# Fitting a nanobody to the strands of ErpA 1

A surface built largely from β-strands poses a double chemical problem. Its exposed backbone needs precisely aligned hydrogen-bond partners, while its aromatic side chains need nonpolar cover that leaves nearby charges solvated or paired. Here that surface belongs to the iron-sulfur cluster insertion protein ErpA 1 of Methylococcus capsulatus, and the binder is a nanobody.

Target sequence: MTSIVDLTPSEPALIFTGNAAAKVSELIAEEGNPALKLRVYVSGGGCSGMQYGFAFEEAVNEDDTTVEKDGVVLLVDPTSLQYLQGAEIDYQEGLEGSRFVIKNPNATSSCSCGSSFSVDGGASCSSH

Starting nanobody: DVQLVESGGGLVQPGGSLRLSCAASGFSFSSNTLGWFRQAPGKEREFIGSIILSFDMLFYAVSEKGRFTISRDNSKNTLYLQMNSLRPEDTAVYYCAAWEPSPYSGNDHYWGQGTLVTVSS

The predicted pose of the binder on its target:
Amino acid sequence: MTSIVDLTPSEPALIFTGNAAAKVSELIAEEGNPALKLRVYVSGGGCSGMQYGFAFEEAVNEDDTTVEKDGVVLLVDPTSLQYLQGAEIDYQEGLEGSRFVIKNPNATSSCSCGSSFSVDGGASCSSH
Amino acid sequence: DVQLVESGGGLVQPGGSLRLSCAASGFSFSSNTLGWFRQAPGKEREFIGSIILSFDMLFYAVSEKGRFTISRDNSKNTLYLQMNSLRPEDTAVYYCAAWEPSPYSGNDHYWGQGTLVTVSS
């Protein structure tokens, strides 16, 4: 491990709740391979919407960000991290069944012509 | 070639229910991620939820508030979106999308043509 770890962001990279970790741990146990880790990624984003992907992998790439919760390791590649910074993945039980729920602050209208927070000039894609 | 065809949209009254269908072809249904998005007039396309087919893992955006349920029928290669307790703000074009399960194999994103849902009295 090099000294580059000093570059960790001031906010959590990805929040993975205890409920979510417990469920993923069950899935890993069903696969029968305790070395598995959960890769979380985003393809697409912005105006086309967030397309979340998940895969179980054994290997960790050198440029991965890792997050550990209750013995479960998440892997996030650098490209996906920009879309997942500060996101929360939870597992919720309900009467209609159990499901993962994603709360992602990066899924906002930042793509609605980019970067304007002003309503004075209407929607514009050219600023910021 | 992946093809996605949405159906089941229409006019429905507030409080009503509607089930959308997405017929998928041209890929192994069990190995891909399928999901639902919507786009209201003048707004960006919004993620509703998805299923990771190989693990049968369901993910939903917190904004849907438990009113929508995703399911599938592998024998028909069809993904469903059950929408309950519909409100006028659910009026949008609803899109089915498919994308590859690997972050390293490129971003092949496939979209259907969309099906219009109008919630109005």

Every complex described here is a computed model, and every binding outcome is predicted from it, not measured. Residues are numbered sequentially along each chain, not by an antibody scheme.

At the start, the binder's CDR2 loop lies against target Phe54, Phe56 and Phe100, and its CDR3 loop reaches target Arg39, Tyr41 and Gln51. Each variant is made from, and compared with, the current lead, which is initially this starting design.

## 1. Phe59Tyr

Binder Phe59, in CDR2, sits against target Phe54, Phe100 and Ile102, and the mutation adds a hydroxyl to its ring. The variant comes out behind in the prediction and is dropped. The model cannot place it reliably, but a polar group would plausibly be costly to bury among these nonpolar side chains.

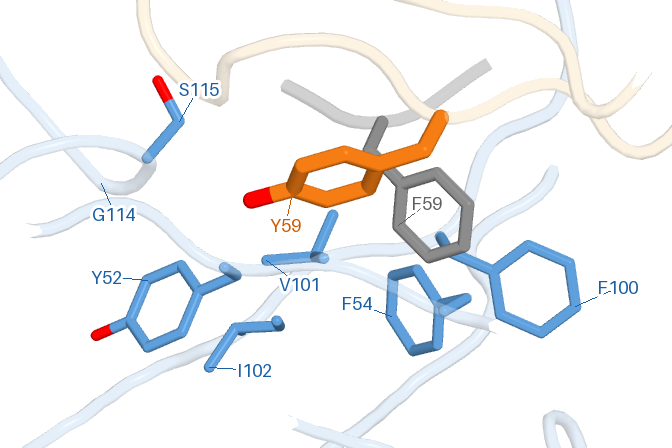
Phe59Tyr, with the old side chain in gray, the new one in orange and target residues, including Phe54, Phe100 and Ile102, in blue. Throughout, dashed lines are the polar contacts of just the one model drawn; the text counts only contacts that most of the models share.

## 2. Glu100Gly

Glycine replaces binder Glu100, a CDR3 residue whose backbone hydrogen-bonds to target Tyr41. By the model, this variant is less likely to bind, so the current lead stands. No dependable complex emerges. Glycine could make the same backbone bond, which suggests that the cost lies in a looser loop.

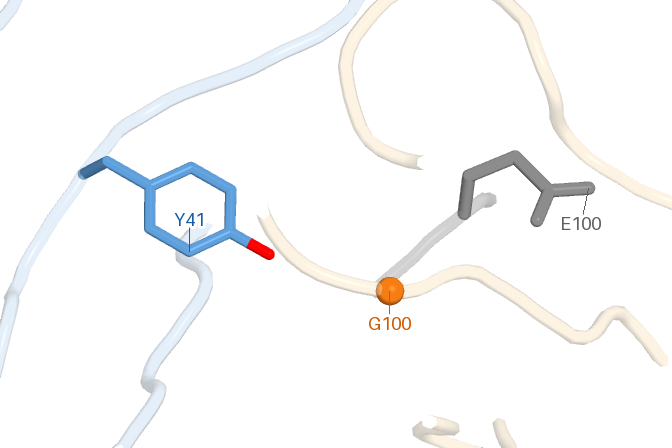
Glu100Gly beside target Tyr41.

## 3. Phe55Ile

In CDR2, binder Phe55 rests on target Phe56, and isoleucine exchanges its ring for a branched aliphatic group. The prediction puts the variant far behind, and Phe55 stays. Its binding geometry is uncertain, although a shorter side chain probably cannot reproduce the broad contact between aromatic rings.

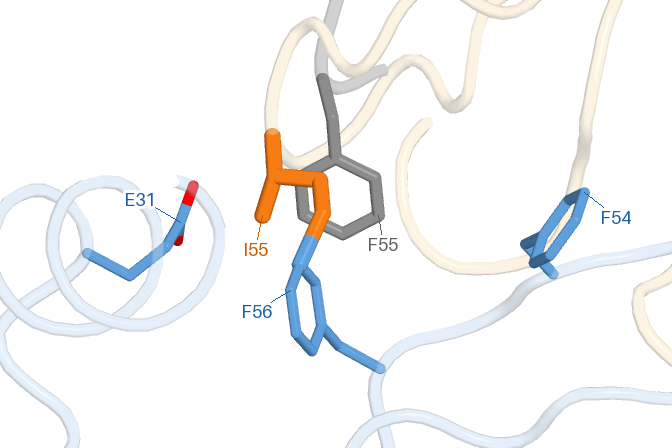
Phe55Ile with target Glu31, Phe54 and Phe56.

## 4. His109Asp

Binder His109, in CDR3, touches target Ser43 and Gln51 and hydrogen-bonds to the latter. With aspartate here, the variant comes out about level and is not adopted. Asp109 keeps a hydrogen bond to target Gln51 but loses the packing. Elsewhere, binder Arg45 and Glu46 gain backbone bonds with target Gly49 and Ser48, while binder Val62 loses its bond with target Ile102. These changes may roughly cancel.

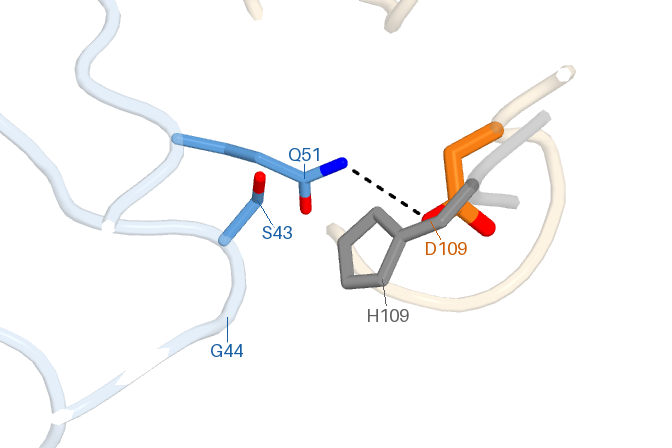
His109Asp near target Ser43, Gly44 and Gln51.

## 5. Phe59Met

This mutation puts flexible, nonpolar methionine where binder Phe59 meets target Phe54, Phe100 and Ile102. The model finds the variant far less likely to bind, and it is discarded. It has no trustworthy placement to inspect. Read alongside Phe59Tyr, the result suggests that this position needs a side chain that is both flat and nonpolar.

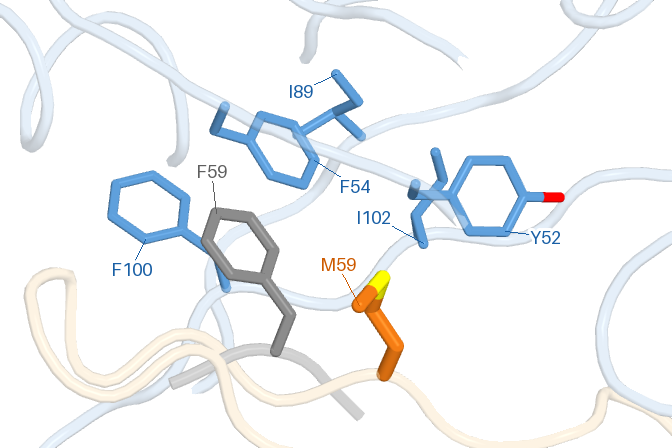
Phe59Met among target Tyr52, Phe54, Ile89, Phe100 and Ile102.

## 6. Ile52Met

Binder Ile52, in CDR2, contacts target Phe54, and methionine offers a longer, unbranched chain. The prediction is essentially unchanged, so isoleucine remains. Met52 reaches target Phe56 as well as Phe54, but binder Glu100 and Ser102 lose their backbone bonds to target Tyr41. The local gain may be offset in CDR3.

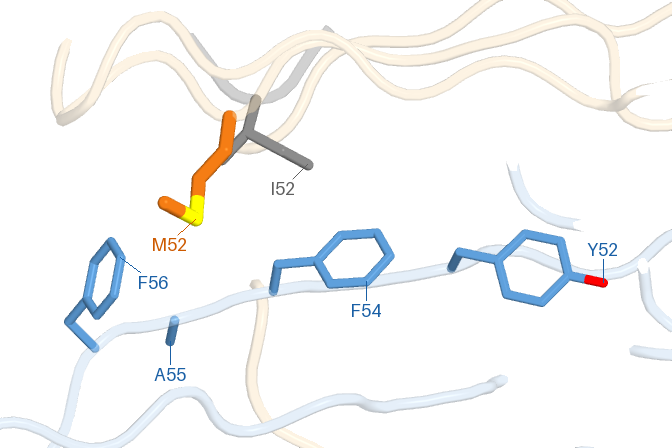
Ile52Met with target Tyr52, Phe54, Ala55 and Phe56.

## 7. Pro101Leu

Leucine takes the place of binder Pro101, whose backbone hydrogen-bonds to target Tyr41. This variant falls far behind in the prediction and is set aside. The model settles on no clear arrangement. Proline restricts backbone rotation, so it may hold CDR3 in a shape that leucine does not maintain.

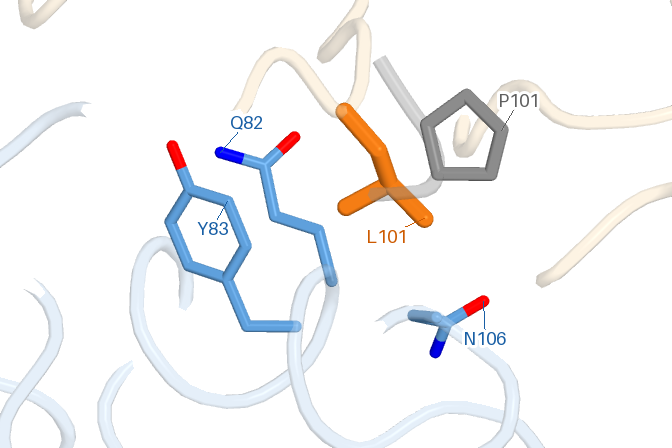
Pro101Leu near target Gln82, Tyr83 and Asn106, with the old binder overlaid on the new pose.

## 8. Pro103Ser

Further along CDR3, binder Pro103 lies against target Arg39 and Tyr41. Changing it to small, polar serine makes binding much less likely, by the model, and the current lead is kept. The new contacts cannot be read with confidence. Serine offers less nonpolar surface and less backbone restraint, and either loss could matter.

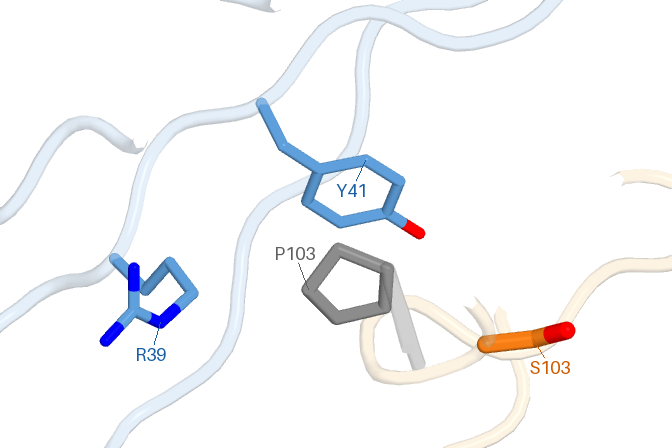
Pro103Ser beside target Arg39 and Tyr41.

## 9. Pro103Arg

The same binder proline, touching target Arg39 and Tyr41, now becomes a long, positively charged arginine. The variant comes out behind the current lead in the prediction and is not kept. Its placement is also unresolved. Arginine may be a poor substitute for the compact ring in this loop arrangement, particularly beside the like charge of target Arg39.

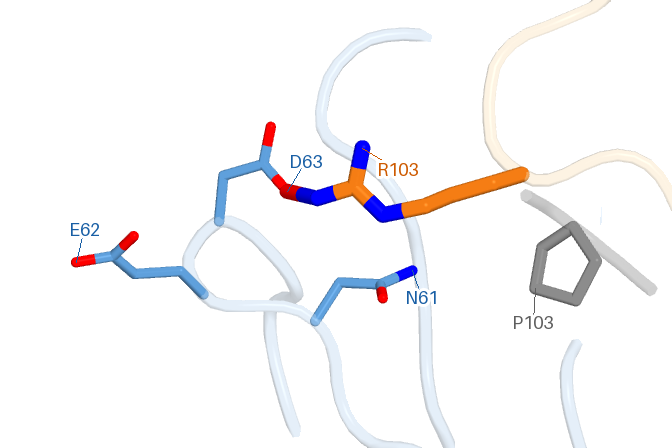
Pro103Arg near target Asn61, Glu62 and Asp63, with the old binder overlaid on the new pose.

## 10. Tyr104Lys

Binder Tyr104, in CDR3, leans on target Arg39 and hydrogen-bonds to it and to target Asn61. With lysine, the model rates binding about as likely as before, and tyrosine stays. Lys104 retains only the bond to Asn61. The binder shifts, gaining framework contacts with target Ser48, Gly49 and Phe117 while losing others, including the bond from its Trp99 to target Tyr52. That rearrangement may compensate for the missing ring.

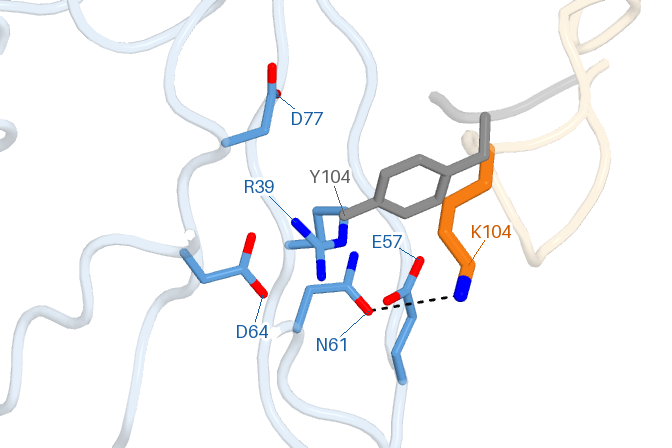
Tyr104Lys with target Arg39, Glu57, Asn61, Asp64 and Asp77.

## 11. Leu58Pro

Binder Leu58, in CDR2, pairs backbone to backbone with target Phe100. Substituting proline leaves the variant behind in the prediction, so it goes no further. No reliable structure shows why, but proline lacks an amide hydrogen and fits poorly in most strands, so it probably disturbs the pairing.

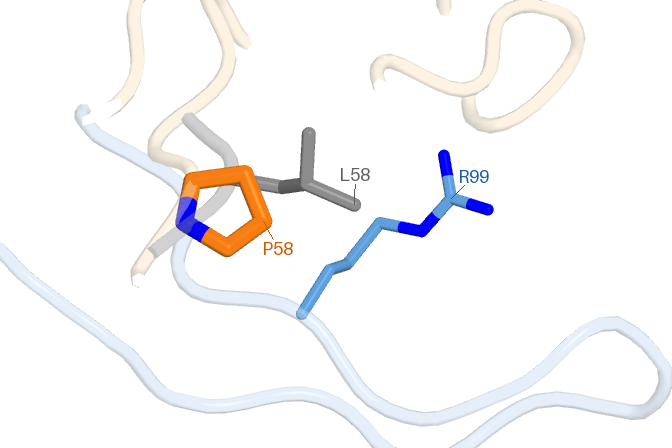
Leu58Pro beside target Arg99.

## 12. Ser102Gly

This mutation removes the side chain of binder Ser102, a CDR3 residue whose backbone bonds to target Tyr41. The variant is less likely to bind, by the model, and is dropped. The binder moves, and the Gly102 backbone bonds to target Glu57 instead. New hydrogen bonds reach target Phe54 and Ser48, but contacts with target Met50, Tyr52 and Lys103 are lost. Extra flexibility may let the loop settle less favorably.

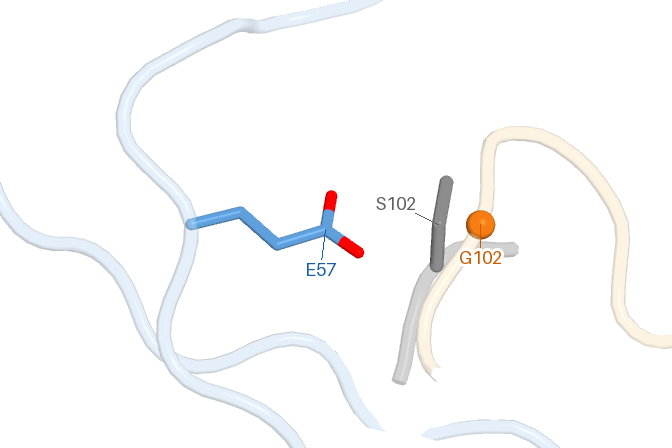
Ser102Gly near target Glu57, with the old binder overlaid on the new pose.

## 13. Trp99Tyr

At the base of CDR3, binder Trp99 covers target Gln51 and Tyr52 and hydrogen-bonds to the Tyr52 backbone. Tyrosine supplies a smaller aromatic group. The variant comes out ahead in the prediction and becomes the current lead.

Tyr99 lies against target Tyr41 and Gly53. Binder Thr33 gains a bond to the backbone of target Phe54, and binder Ile52 reaches target Ala55, although some contacts disappear, including that of binder Phe59 with target Ile102. The smaller ring may let the binder sit better along this target strand.

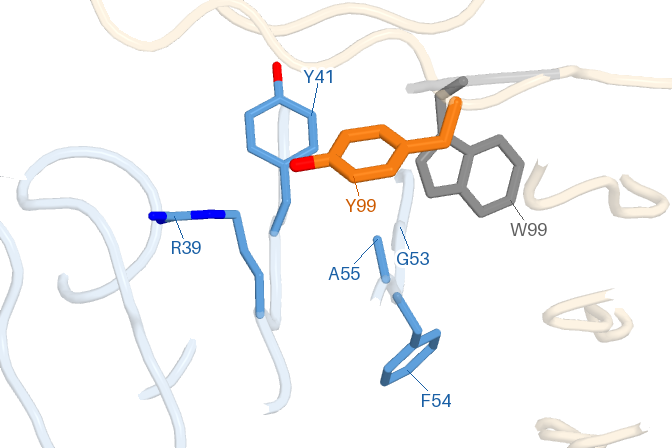
Trp99Tyr with target Tyr41, Gly53, Phe54 and Ala55, the old binder overlaid on the new pose.

## 14. Leu58Phe

In the current lead, which now carries Tyr99, binder Leu58 still pairs with the backbone of target Phe100. Enlarging it to phenylalanine produces a near tie in the prediction, and leucine is retained. Phe58 makes the same backbone bond, with some contacts exchanged elsewhere. Together with Leu58Pro, this suggests that backbone geometry matters more here than side-chain size.

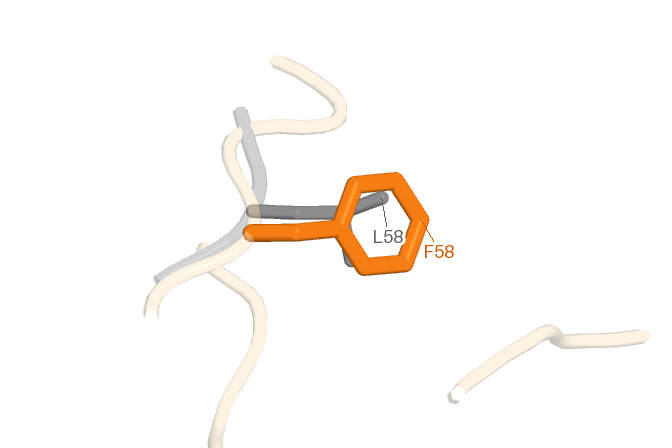
Leu58Phe, with no target residue close enough to be drawn.

## 15. Phe55Tyr

Binder Phe55 now touches target Glu31, Leu36 and Phe56, and tyrosine keeps its ring while adding a hydroxyl. The model judges the variant less likely to bind, leaving the current lead in place. The complex is too uncertain to interpret directly. Since isoleucine also fares poorly here, the site seems to prefer an aromatic ring without a polar tip.

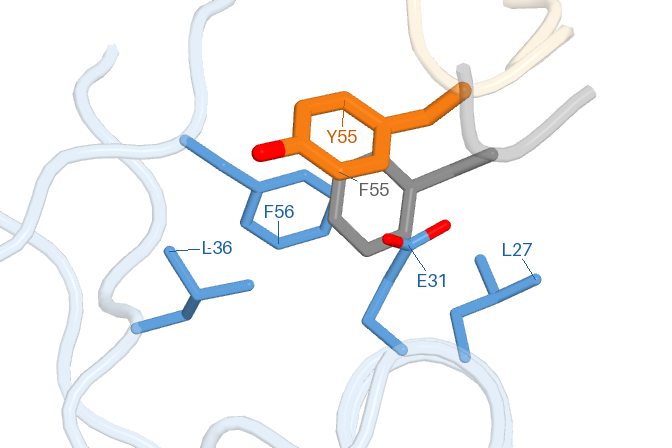
Phe55Tyr among target Leu27, Glu31, Leu36 and Phe56.

## 16. Ile52Met

This mutation returns in the Tyr99 background, where binder Ile52 contacts target Phe54, Ala55 and Phe56. The variant lands far behind in the prediction and is rejected. The model gives it no convincing position. Methionine is tolerated in the starting design, so the difference probably reflects context: isoleucine now fits more extensively, perhaps leaving little room for another shape.

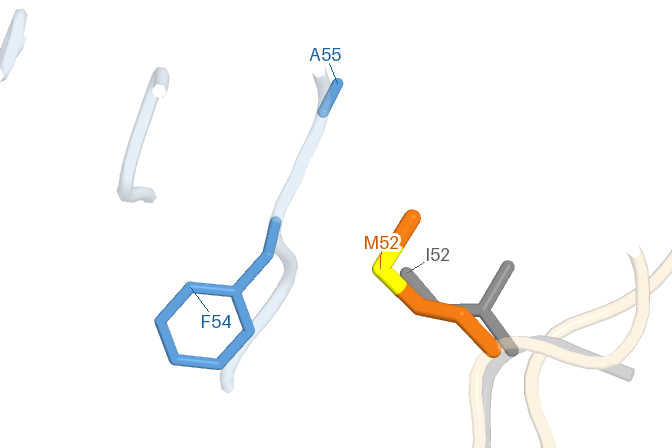
Ile52Met beside target Phe54 and Ala55, with the old binder overlaid on the new pose.

## 17. Asn107Gly

Binder Asn107, in CDR3, touches target Tyr41 and bonds to it through the backbone. With glycine here, the variant is more likely to bind, by the model, so Gly107 joins Tyr99 in the current lead. The backbone bond survives, and binder Pro101 gains contact with target Ala55. Glycine may allow a turn that suits this part of the loop, unlike at positions 100 and 102.

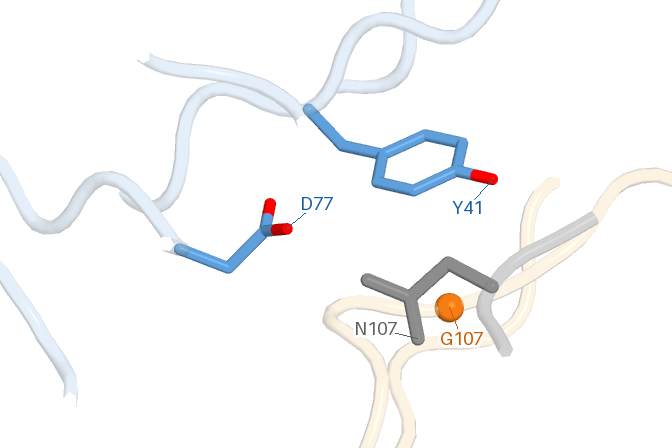
Asn107Gly with target Tyr41 and Asp77.

## 18. Pro103Tyr

Tyrosine replaces binder Pro103, whose contact in the current lead is a backbone hydrogen bond to target Asn61. The prediction places the variant ahead, and it becomes the current lead. Tyr103 makes no consistent contact with the target, so the contacts do not explain the gain. Serine and arginine replace a proline resting on target Arg39 and Tyr41, whereas here it has already left them, which may make it easier to replace.

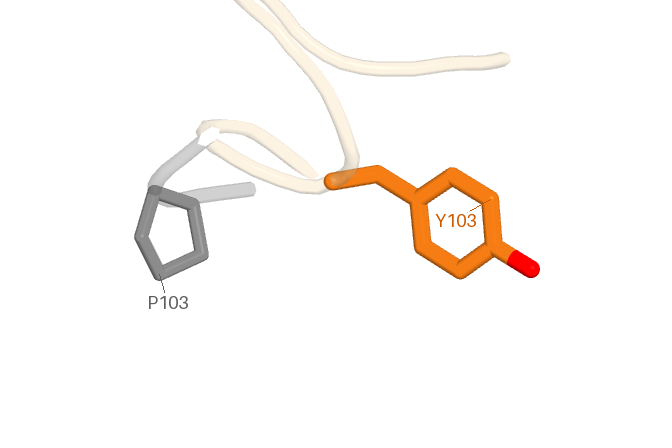
Pro103Tyr, with the old binder overlaid on the new pose and no target residue near enough to be drawn.

## What this target asks of a binder

The best design is Trp99Tyr/Pro103Tyr/Asn107Gly. It comes out far ahead of the start in the prediction, with moderate confidence in its modeled interface.

Final nanobody: DVQLVESGGGLVQPGGSLRLSCAASGFSFSSNTLGWFRQAPGKEREFIGSIILSFDMLFYAVSEKGRFTISRDNSKNTLYLQMNSLRPEDTAVYYCAAYEPSYYSGGDHYWGQGTLVTVSS

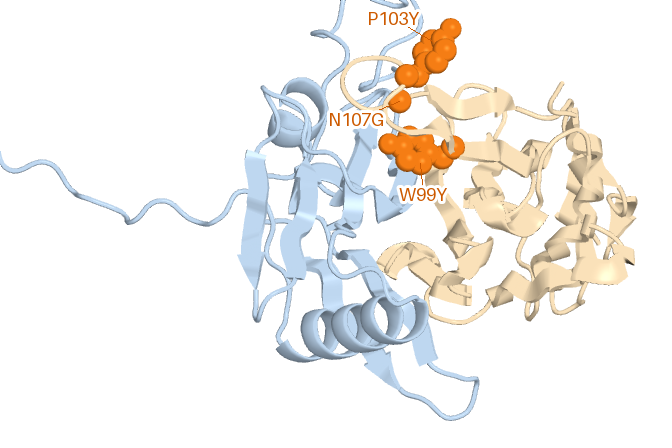
The whole final complex, with the target pale blue, the binder pale orange and the side chains that differ from the start as orange spheres.

The predictions favor a closely fitted nonpolar CDR2. Binder Ile52, Phe55, Met57 and Phe59 cover a patch centered on target Phe54, Phe56 and Phe100. Phenylalanine is preferred at 55 and 59, and branched isoleucine at 52 once Tyr99 is present. Alongside, binder Leu58, Tyr60 and Val62 pair with the backbone at target Phe100 and Ile102, and binder Glu64 forms a salt bridge with target Arg99. The roles of binder positions 57, 60, 62 and 64 rest on modeled contacts alone.

In CDR3, the predictions favor tyrosine over tryptophan at 99, proline at 101 and glycine at 107, placing the loop against target Tyr41 and the strand around Ala55. Tyrosine at 103 helps in that setting for reasons that remain unclear.

The changes to avoid, by the model, are hydroxylated or non-aromatic replacements at binder positions 55 and 59, proline at 58, and glycine at 100 or 102. A mutation that is neutral in one background should not be assumed safe once its neighbors have moved.